Designing an antibody Fv against a bacterial DUF2132 domain-containing protein

The target, a DUF2132 domain-containing protein: MISKDPKKDGLAGRVTKLKDSEQRNNPLHGVRLDAILEELVAKLGWEELGKKINIRSFNYDPSIKSSLAFLRKTPWAREKVEQLYLRVIKK

The starting Fv, with VH and VL each numbered sequentially: VH: QVQLVQSGAEVKKPGASVKVSCKASGYTFTDYYIHWVRQAPGQGLEWMGYINPDSGNTKYNEKFKGKATMTSDTSASTAYMELSSLRSDDTAVYYCARLKRDEDHPLDYWGQGTTVTVSS VL: DIVMTQSPSTLSASVGDRVTITCKASQSIYNQLAWYQQKPGKAPKLLISDASTLRSGVPSRFSGSGSGTEFTLTISSLQPDDFATYFCQQYLSSPDTFGQGTKLEIK

Here is the predicted structure of the unmutated complex.
């Protein structure tokens, strides 16, 4: 049956006074950067990750440790990683 | 004091090979990649690739795959690059330079360069 | 590959002049750009990292600016020691690439 319902928060989101918090609607709230990176590497591998986000950390002898060090200091790179995670894992 | 000291100039005939060394001092050798960059006469700089002395891992610019082989000896704090099947267009100055792996820096210290001349 | 294009290729100037060298990237490299100075027969010397950060020991007459795709190196008052070739380099993504160089000559 074709029924178009407007997008709706979960019931909890609706009852929580929904205007106040980008944090409550942030799909990455409570998700640690190291967990994000570990899941992306597990799903894609370093080679595919480096093709999708072509930065040194993902292409020059990559490791979780070195990549986290870079991402924590580099907001634009962290944002690319978080957006890829949402696109690939959290869909 | 950070230093990268390269081996001396080489003159080779086409078809030969050459191995250039890059000896590091004044820092923890295994904390840094060693990158190789070439400069043909009158030309700009071309990145050739790197070795991570800690792991032995390498990455090559596609242009130099099959031409260059990068190795290191951590006990000697020395990196090497071997060029095989030399041709006249391999004539260039070859530089080594260091890069800290987990920092967002460019190549901060360079060797003095090794001139390789390939002539018949 | 990210292409780095410098302009001008050659620049003639006199001691005391203010000069500007431009580097353009074929796509955004944020601030991941370095400037190097190279004198004949010598290795390149790192002058500026992160587009604008002057390296220790480099004279304050050198400065860098820009982000994204367009960057400049400025020398506020040329000294005799400054006549050299200047290269930009992007280090955002592999392979690292260099501009073709700008030769700064005495007029």
């Amino acid at each position: 049956m074709i029924s178009k319902d407007p997008k709706k928060d979960g019931l909890a989101g609706r009852v929580t006074k929904l205007k106040d918090s980008e944090q409550r609607n942030n799909p990455l709230h409570g998700v640690r950067l190291d967990a994000i990176l570990e899941e992306l590497v597990a799903k894609l591998g370093w080679e595919e990750l480096g093709k999708k986000i072509n930065i040194r950390s993902f292409n020059y002898d990559p490791s979780i440790k070195s990549s986290l060090a870079f991402l924590r200091k580099t907001p634009w790179a962290r944002e690319k990683v978080e957006q890829l995670y949402l696109r690939v894992i959290k869909k | 004091q950070v230093q990268l000291v390269q081996s001396g100039a080489e003159v080779k005939k086409p078809g030969a090979s050459v191995k250039v060394s890059c000896k590091a001092s004044g820092y923890t050798f295994t904390d840094y990649y060693i990158h190789w960059v070439r400069q043909a006469p009158g030309q700009g700089l071309e990145w050739m690739g790197y070795i991570n002395p800690d792991s032995g891992n390498t990455k090559y610019n596609e242009k130099f795959k099959g031409k260059a082989t990068m190795t290191s000896d951590t006990s000697a704090s020395t990196a090497y690059m071997e060029l095989s099947s030399l041709r006249s267009d391999d004539t260039a100055v070859y530089y080594c330079a260091r890069l800290k792996r987990d920092e967002d820096h460019p190549l901060d210290y360079w060797g003095q360069g090794t001139t390789v001349t390939v002539s018949s | 590959d990210i292409v780095m294009t410098q302009s001008p290729s050659t620049l003639s100037a006199s001691v005391g002049d203010r000069v500007t060298i431009t580097c353009k990237a074929s796509q955004s490299i944020y601030n991941q750009l370095a400037w190097y100075q190279q004198k004949p027969g010598k290795a390149p010397k790192l002058l500026i990292s992160d587009a604008s950060t002057l390296r220790s020991g480099v004279p304050s007459r050198f400065s860098g600016s820009g982000s994204g795709t367009e960057f400049t190196l400025t020398i506020s008052s040329l000294q005799p020691d400054d006549f050299a070739t200047y290269f930009c380099q992007q280090y955002l993504s592999s392979p690292d690439t260099f501009g073709q160089g700008t030769k700064l000559e005495i007029k």

All structures and binding outcomes here are computed predictions, and none has been measured.

1. Q: The starting design has no reliable predicted placement on the target. What happens with aspartate in place of VH Leu99 and threonine in place of VL Asp96? A: The variant ranks worse, so the start remains the incumbent, the best design so far. The placement is still uncertain, leaving no contacts to explain the result.

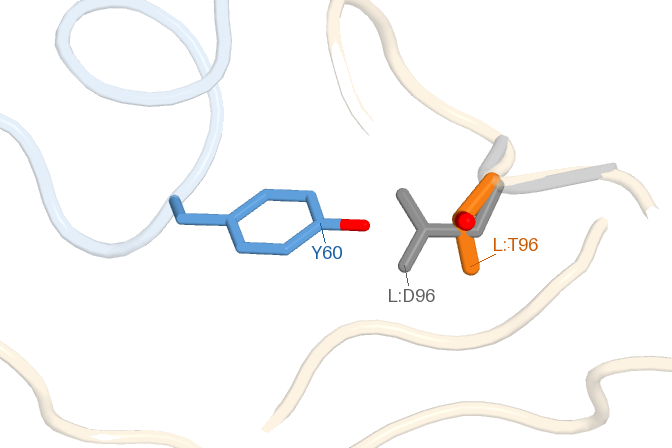
Threonine in place of VL Asp96 near target Tyr60, with the old side chain gray, the new one orange and the target blue. Each close-up shows one of several predicted models, with close polar atoms joined by dashes; a bond that most other predictions lack is treated as absent in the text.

2. Q: With no dependable contacts to go on, how does the start fare with glycine in place of VH Asp102 and tyrosine in place of VL Gln32? A: This variant comes out ahead in the prediction and becomes the incumbent. The Fv now has a defined placement, with VL Tyr32 against target Trp76 and no consistent contact from VH Gly102. Aromatic packing or a more flexible loop could help, but the two effects cannot be separated.

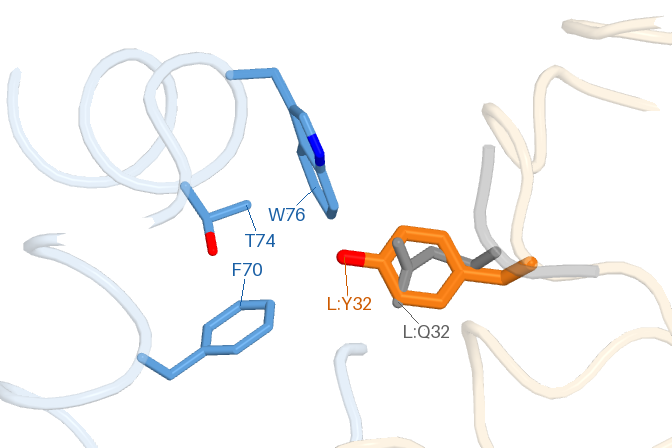
Tyrosine in place of VL Gln32, with target Phe70, Thr74 and Trp76.

3. Q: VL Asp96, in CDR-L3, forms a salt bridge with target Arg56 and a hydrogen bond with target Tyr60. What does glutamate in its place do? A: It ranks higher and is kept. Both interactions persist, while target Arg56 gains a hydrogen bond with the VH Glu103 backbone and loses one with the VL Leu92 backbone. The longer acid may pair with the arginine at a more comfortable spacing.

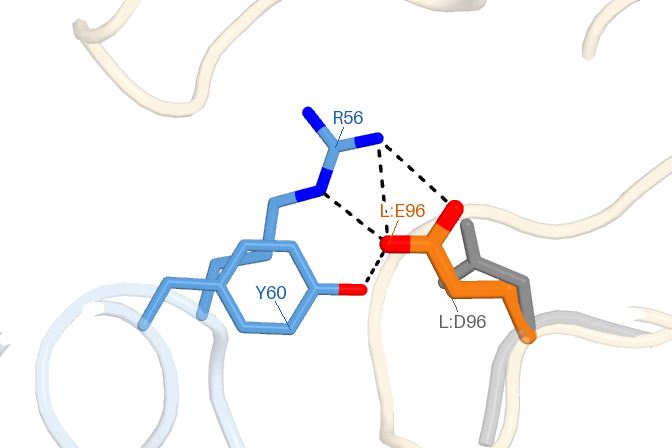
Glutamate in place of VL Asp96, with target Arg56 and Tyr60.

4. Q: VH Tyr50, in CDR-H2, rests against target Tyr60 and hydrogen-bonds to the backbone of target Asp61. How does isoleucine in its place compare? A: The variant ranks better and takes over as incumbent. Isoleucine still touches target Tyr60, though the hydrogen bond goes, as does VH His35's contact with that ring. VH Ser55 and Asn57 now reach target Asp61, suggesting that a smaller side chain lets the loop settle around it.

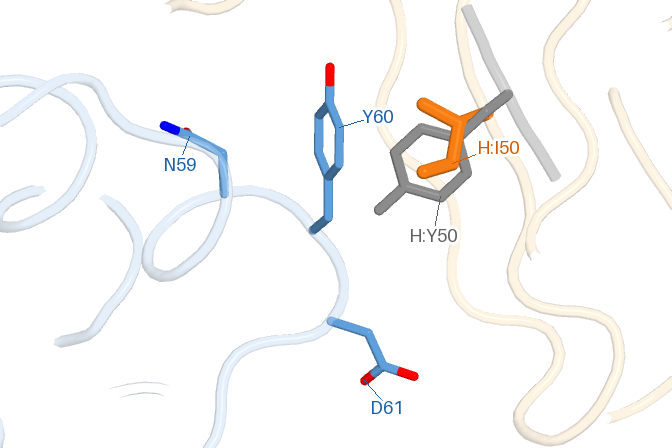
Isoleucine in place of VH Tyr50, with target Asn59, Tyr60 and Asp61.

5. Q: VL Leu92 touches target Trp76, while VL Ser94 touches target Asn59 and hydrogen-bonds through its backbone to target Asn54. What follows from aspartate in place of Leu92 and tyrosine in place of Ser94? A: The pair ranks far worse and is dropped. The Fv can no longer be placed reliably. A charge beside the tryptophan or crowding by the tyrosine could be responsible.

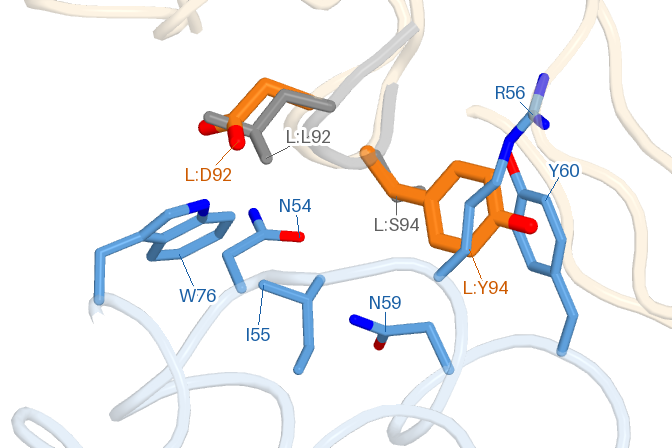
Aspartate in place of VL Leu92 and tyrosine in place of VL Ser94, with target residues including Asn54, Asn59 and Trp76.

6. Q: VH Lys59 hydrogen-bonds to target Asn59 and lies against it and Tyr60, while VH Asp104 touches target Phe70. What about tryptophan in place of Lys59 and valine in place of Asp104? A: The variant comes out far behind in the prediction, and the incumbent stays. Valine still meets target Phe70. Tryptophan bonds to the target's Asn59 backbone and contacts its Tyr60 and Asp61. Nearby, VH Tyr33 shifts its hydrogen bond to target Asp61, which loses VH Ser55 and Asn57. The bulky ring may disturb this network, although valine could also contribute.

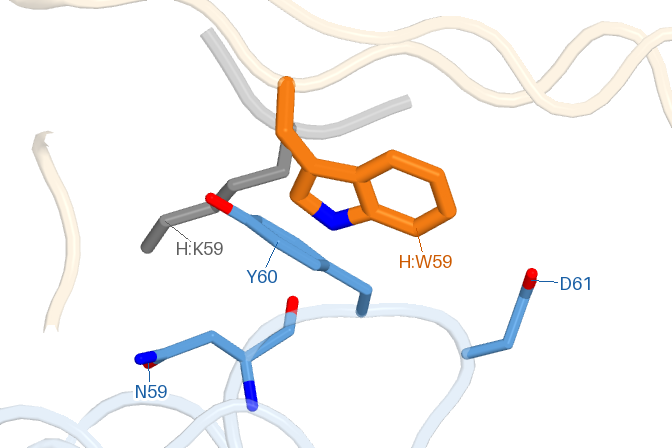
Tryptophan in place of VH Lys59, with target Asn59, Tyr60 and Asp61.

7. Q: VL Tyr30, in CDR-L1, leans on target Trp76. How does valine in its place fare? A: It ranks lower, so tyrosine stays. Valine still reaches the tryptophan but probably covers it less well than a broad ring. Elsewhere, target Asp61 loses its hydrogen bond with VH Ser55 and gains contact with VH Tyr33.

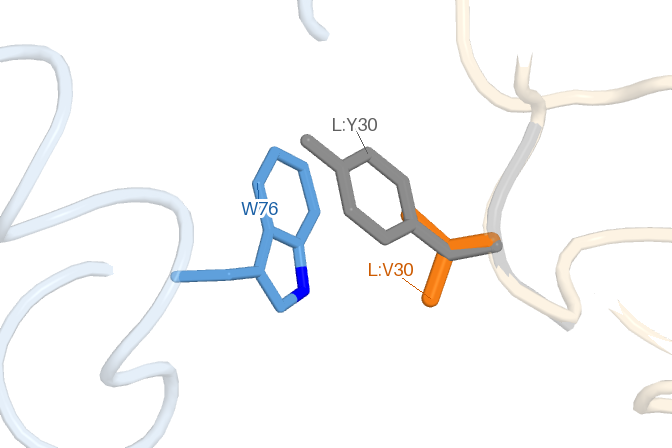
Valine in place of VL Tyr30, with target Trp76.

8. Q: VL Tyr30 meets target Trp76, and VL Ser94 meets target Asn54 and Asn59. What comes of arginine in place of Tyr30 and aspartate in place of Ser94? A: Ranking far lower, this variant is discarded. No trustworthy placement emerges. Charged groups may be costly to bury at these neutral contacts, but neither replacement can be singled out.

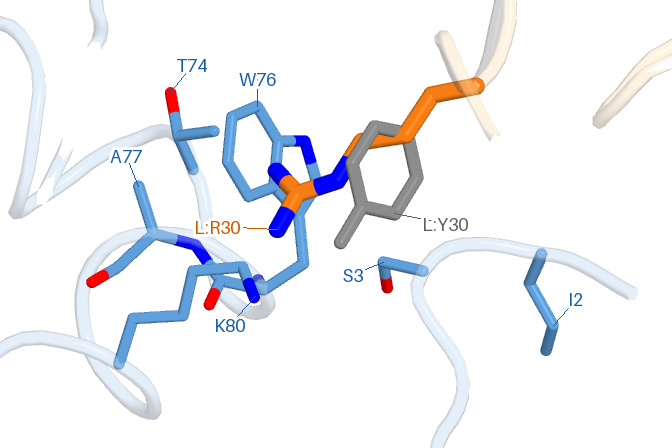
Arginine in place of VL Tyr30, with target residues including Thr74, Trp76 and Lys80.

9. Q: VH Tyr33 touches target Tyr60 and hydrogen-bonds to its backbone, while VH Asn52 touches and hydrogen-bonds to target Asp61. How do phenylalanine in place of Tyr33 and histidine in place of Asn52 compare? A: Together they rank far worse, and the incumbent holds. Phenylalanine contacts target Tyr60 and Asp61 but lacks the hydrogen-bonding hydroxyl. Histidine keeps asparagine's contacts, yet VH Ser55 loses its bond to target Asp61, perhaps because the larger side chain crowds this polar cluster.

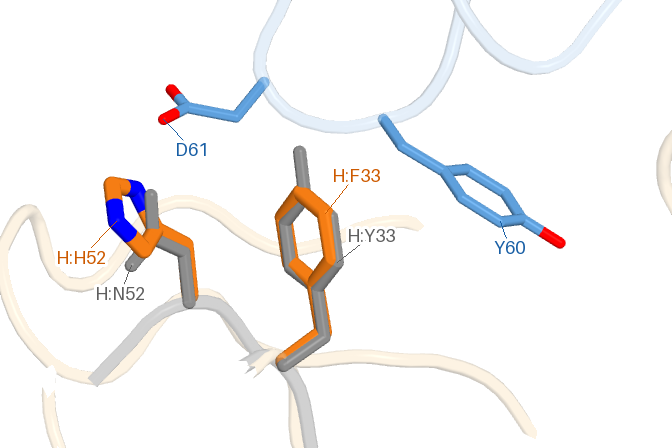
Phenylalanine in place of VH Tyr33 and histidine in place of VH Asn52, with target Tyr60 and Asp61.

10. Q: VL Ser93 and the VL Ser94 backbone both hydrogen-bond with target Asn54. What happens with phenylalanine in place of Ser93 and glutamine in place of Ser94? A: The prediction puts this variant far behind, so both serines remain. Phenylalanine trades target Asn54 for target Ile55, while glutamine keeps the backbone bond and touches target Asn59 and Tyr60. VH Ser55 and Asn57 also lose contacts with target Asp61. The added packing apparently fails to make up for the lost polar interactions.

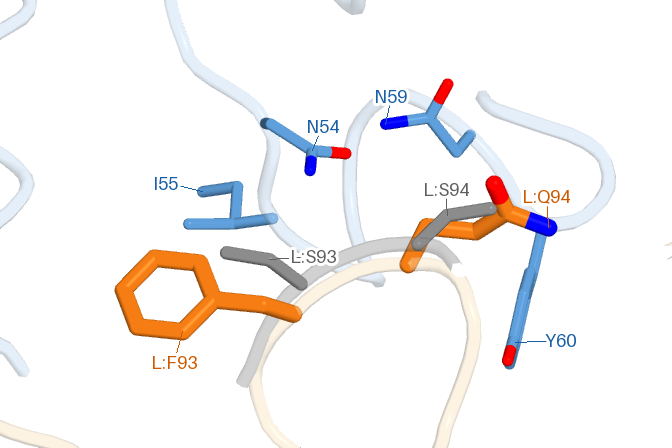
Phenylalanine in place of VL Ser93 and glutamine in place of VL Ser94, with target Asn54, Ile55, Asn59 and Tyr60.

11. Q: VH Tyr33 touches and hydrogen-bonds to target Tyr60, while VL Asp50, in CDR-L2, has no consistent target contact. What about phenylalanine in place of Tyr33 and leucine in place of Asp50? A: The variant ranks higher, and both replacements carry forward. Phenylalanine lies against target Tyr60 and Asp61, and leucine finds no regular partner, so the contacts do not clearly explain the gain. The hydroxyl seems dispensable here, which casts suspicion on VH His52 in variant 9.

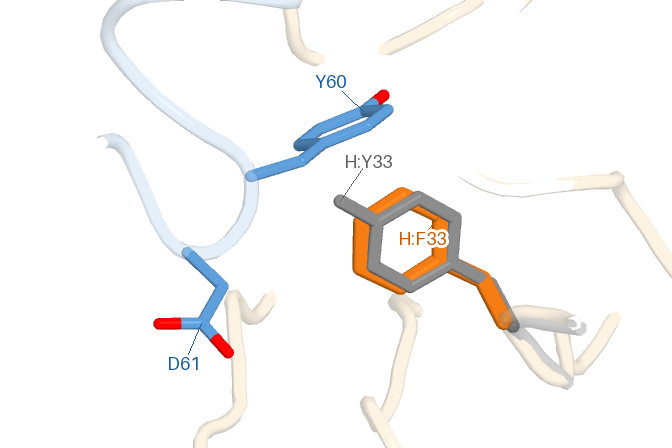
Phenylalanine in place of VH Tyr33, with target Tyr60 and Asp61.

12. Q: VH Glu103, in CDR-H3, only grazes target Arg56. What does tryptophan in its place do? A: It comes out about level and is not adopted. The ring contacts target Arg56, Ser57, Tyr60 and Phe70, and VH Asp104 gains a salt bridge with target Lys73. Why these additions bring no advantage is unclear, but more contact need not mean stronger predicted binding.

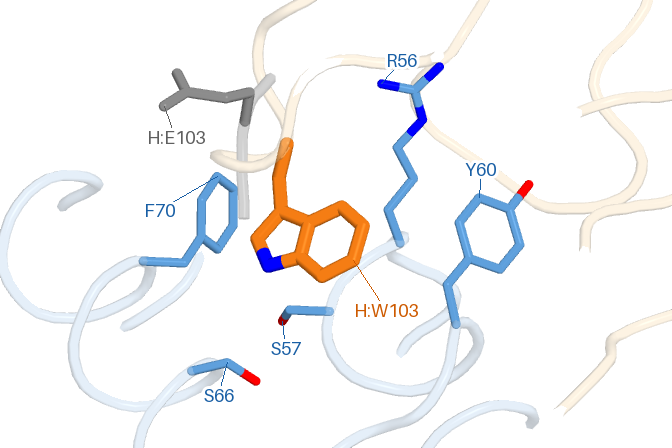
Tryptophan in place of VH Glu103, with target Arg56, Ser57, Tyr60, Ser66 and Phe70.

13. Q: VL Tyr91 lies against target Arg56 and hydrogen-bonds to it through the backbone. How does phenylalanine in its place fare? A: The ranking is essentially unchanged, and the incumbent keeps its tyrosine. Both interactions survive, suggesting that the ring and backbone matter more than the hydroxyl.

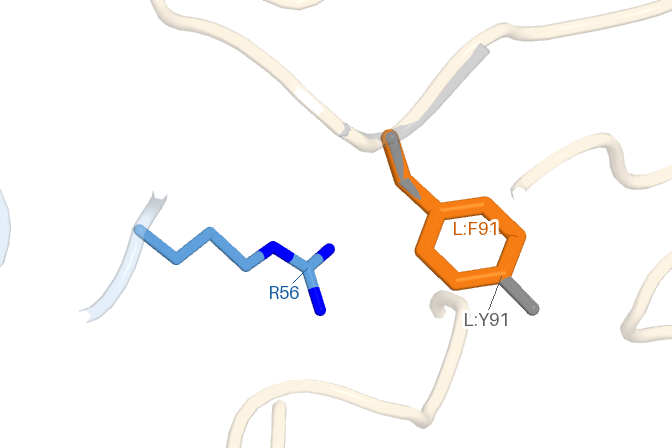
Phenylalanine in place of VL Tyr91, with target Arg56.

14. Q: VL Tyr91 and Glu96 both engage target Arg56, and the glutamate also bonds to target Tyr60. What follows from threonine in place of Tyr91 and tyrosine in place of Glu96? A: This pair ranks far lower and is set aside. The placement of the Fv becomes uncertain, plausibly because the arginine loses an aromatic neighbor and a countercharge at once.

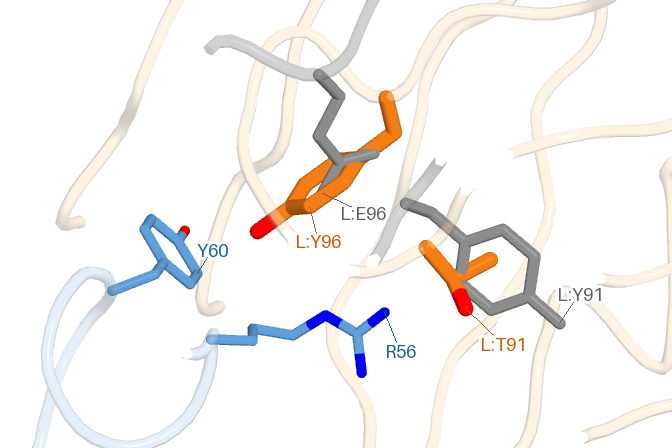
Threonine in place of VL Tyr91 and tyrosine in place of VL Glu96, with target Arg56 and Tyr60.

15. Q: VL Glu96 forms a salt bridge with target Arg56, and touches and hydrogen-bonds to target Tyr60. How does leucine in its place compare? A: It comes out behind in the prediction, so glutamate stays. Leucine touches target Tyr60 but makes neither polar interaction, and VL Tyr91 no longer packs against target Arg56. New contacts from VH Lys100, Glu103 and Asp104 apparently cannot compensate for the missing acid.

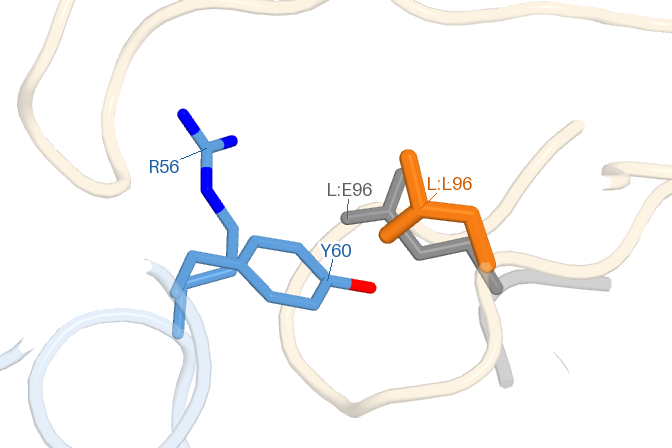
Leucine in place of VL Glu96, with target Arg56 and Tyr60.

The best design overall is variant 11, which ranks far better than the start and has a confidently predicted interface. It carries VH Phe33, Ile50 and Gly102, and VL Tyr32, Leu50 and Glu96.

Its sequence: VH: QVQLVQSGAEVKKPGASVKVSCKASGYTFTDYFIHWVRQAPGQGLEWMGIINPDSGNTKYNEKFKGKATMTSDTSASTAYMELSSLRSDDTAVYYCARLKRGEDHPLDYWGQGTTVTVSS VL: DIVMTQSPSTLSASVGDRVTITCKASQSIYNYLAWYQQKPGKAPKLLISLASTLRSGVPSRFSGSGSGTEFTLTISSLQPDDFATYFCQQYLSSPETFGQGTKLEIK

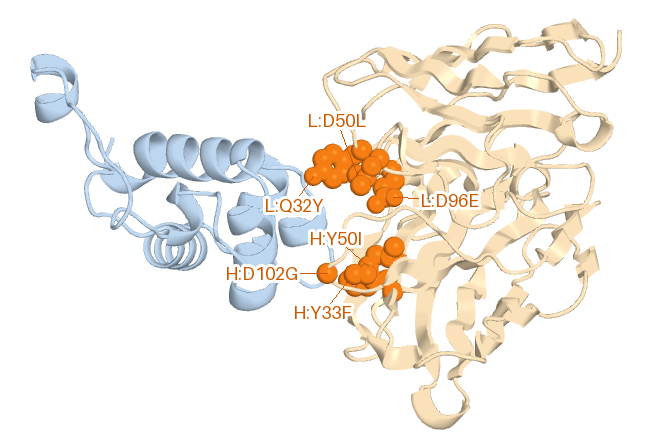
The final complex, with the target pale blue, the binder pale orange and side chains that differ from the start as orange spheres.

At target Arg56, the predictions favor an acid at VL 96, glutamate over aspartate, together with an aromatic ring at VL 91. VH Leu99 and the VH His105 backbone complete that site. Target Trp76 appears to suit aromatic and nonpolar partners, supplied by VL Tyr30, Tyr32 and Leu92.

Around target Tyr60, the favored design packs VH Phe33, Trp47 and Ile50, with VH Lys59 also bonding to target Asn59. Small polar side chains serve the edges: VH Asn52, Ser55 and Asn57 at target Asp61, and VL Ser93, with the Ser94 backbone, at target Asn54.

The predictions argue against removing the acid at VL 96 or shrinking VL Tyr30 to valine. On the weaker evidence of paired replacements, they also disfavor charges beside target Trp76 and larger side chains at VL 93, VL 94, VH 52 and VH 59.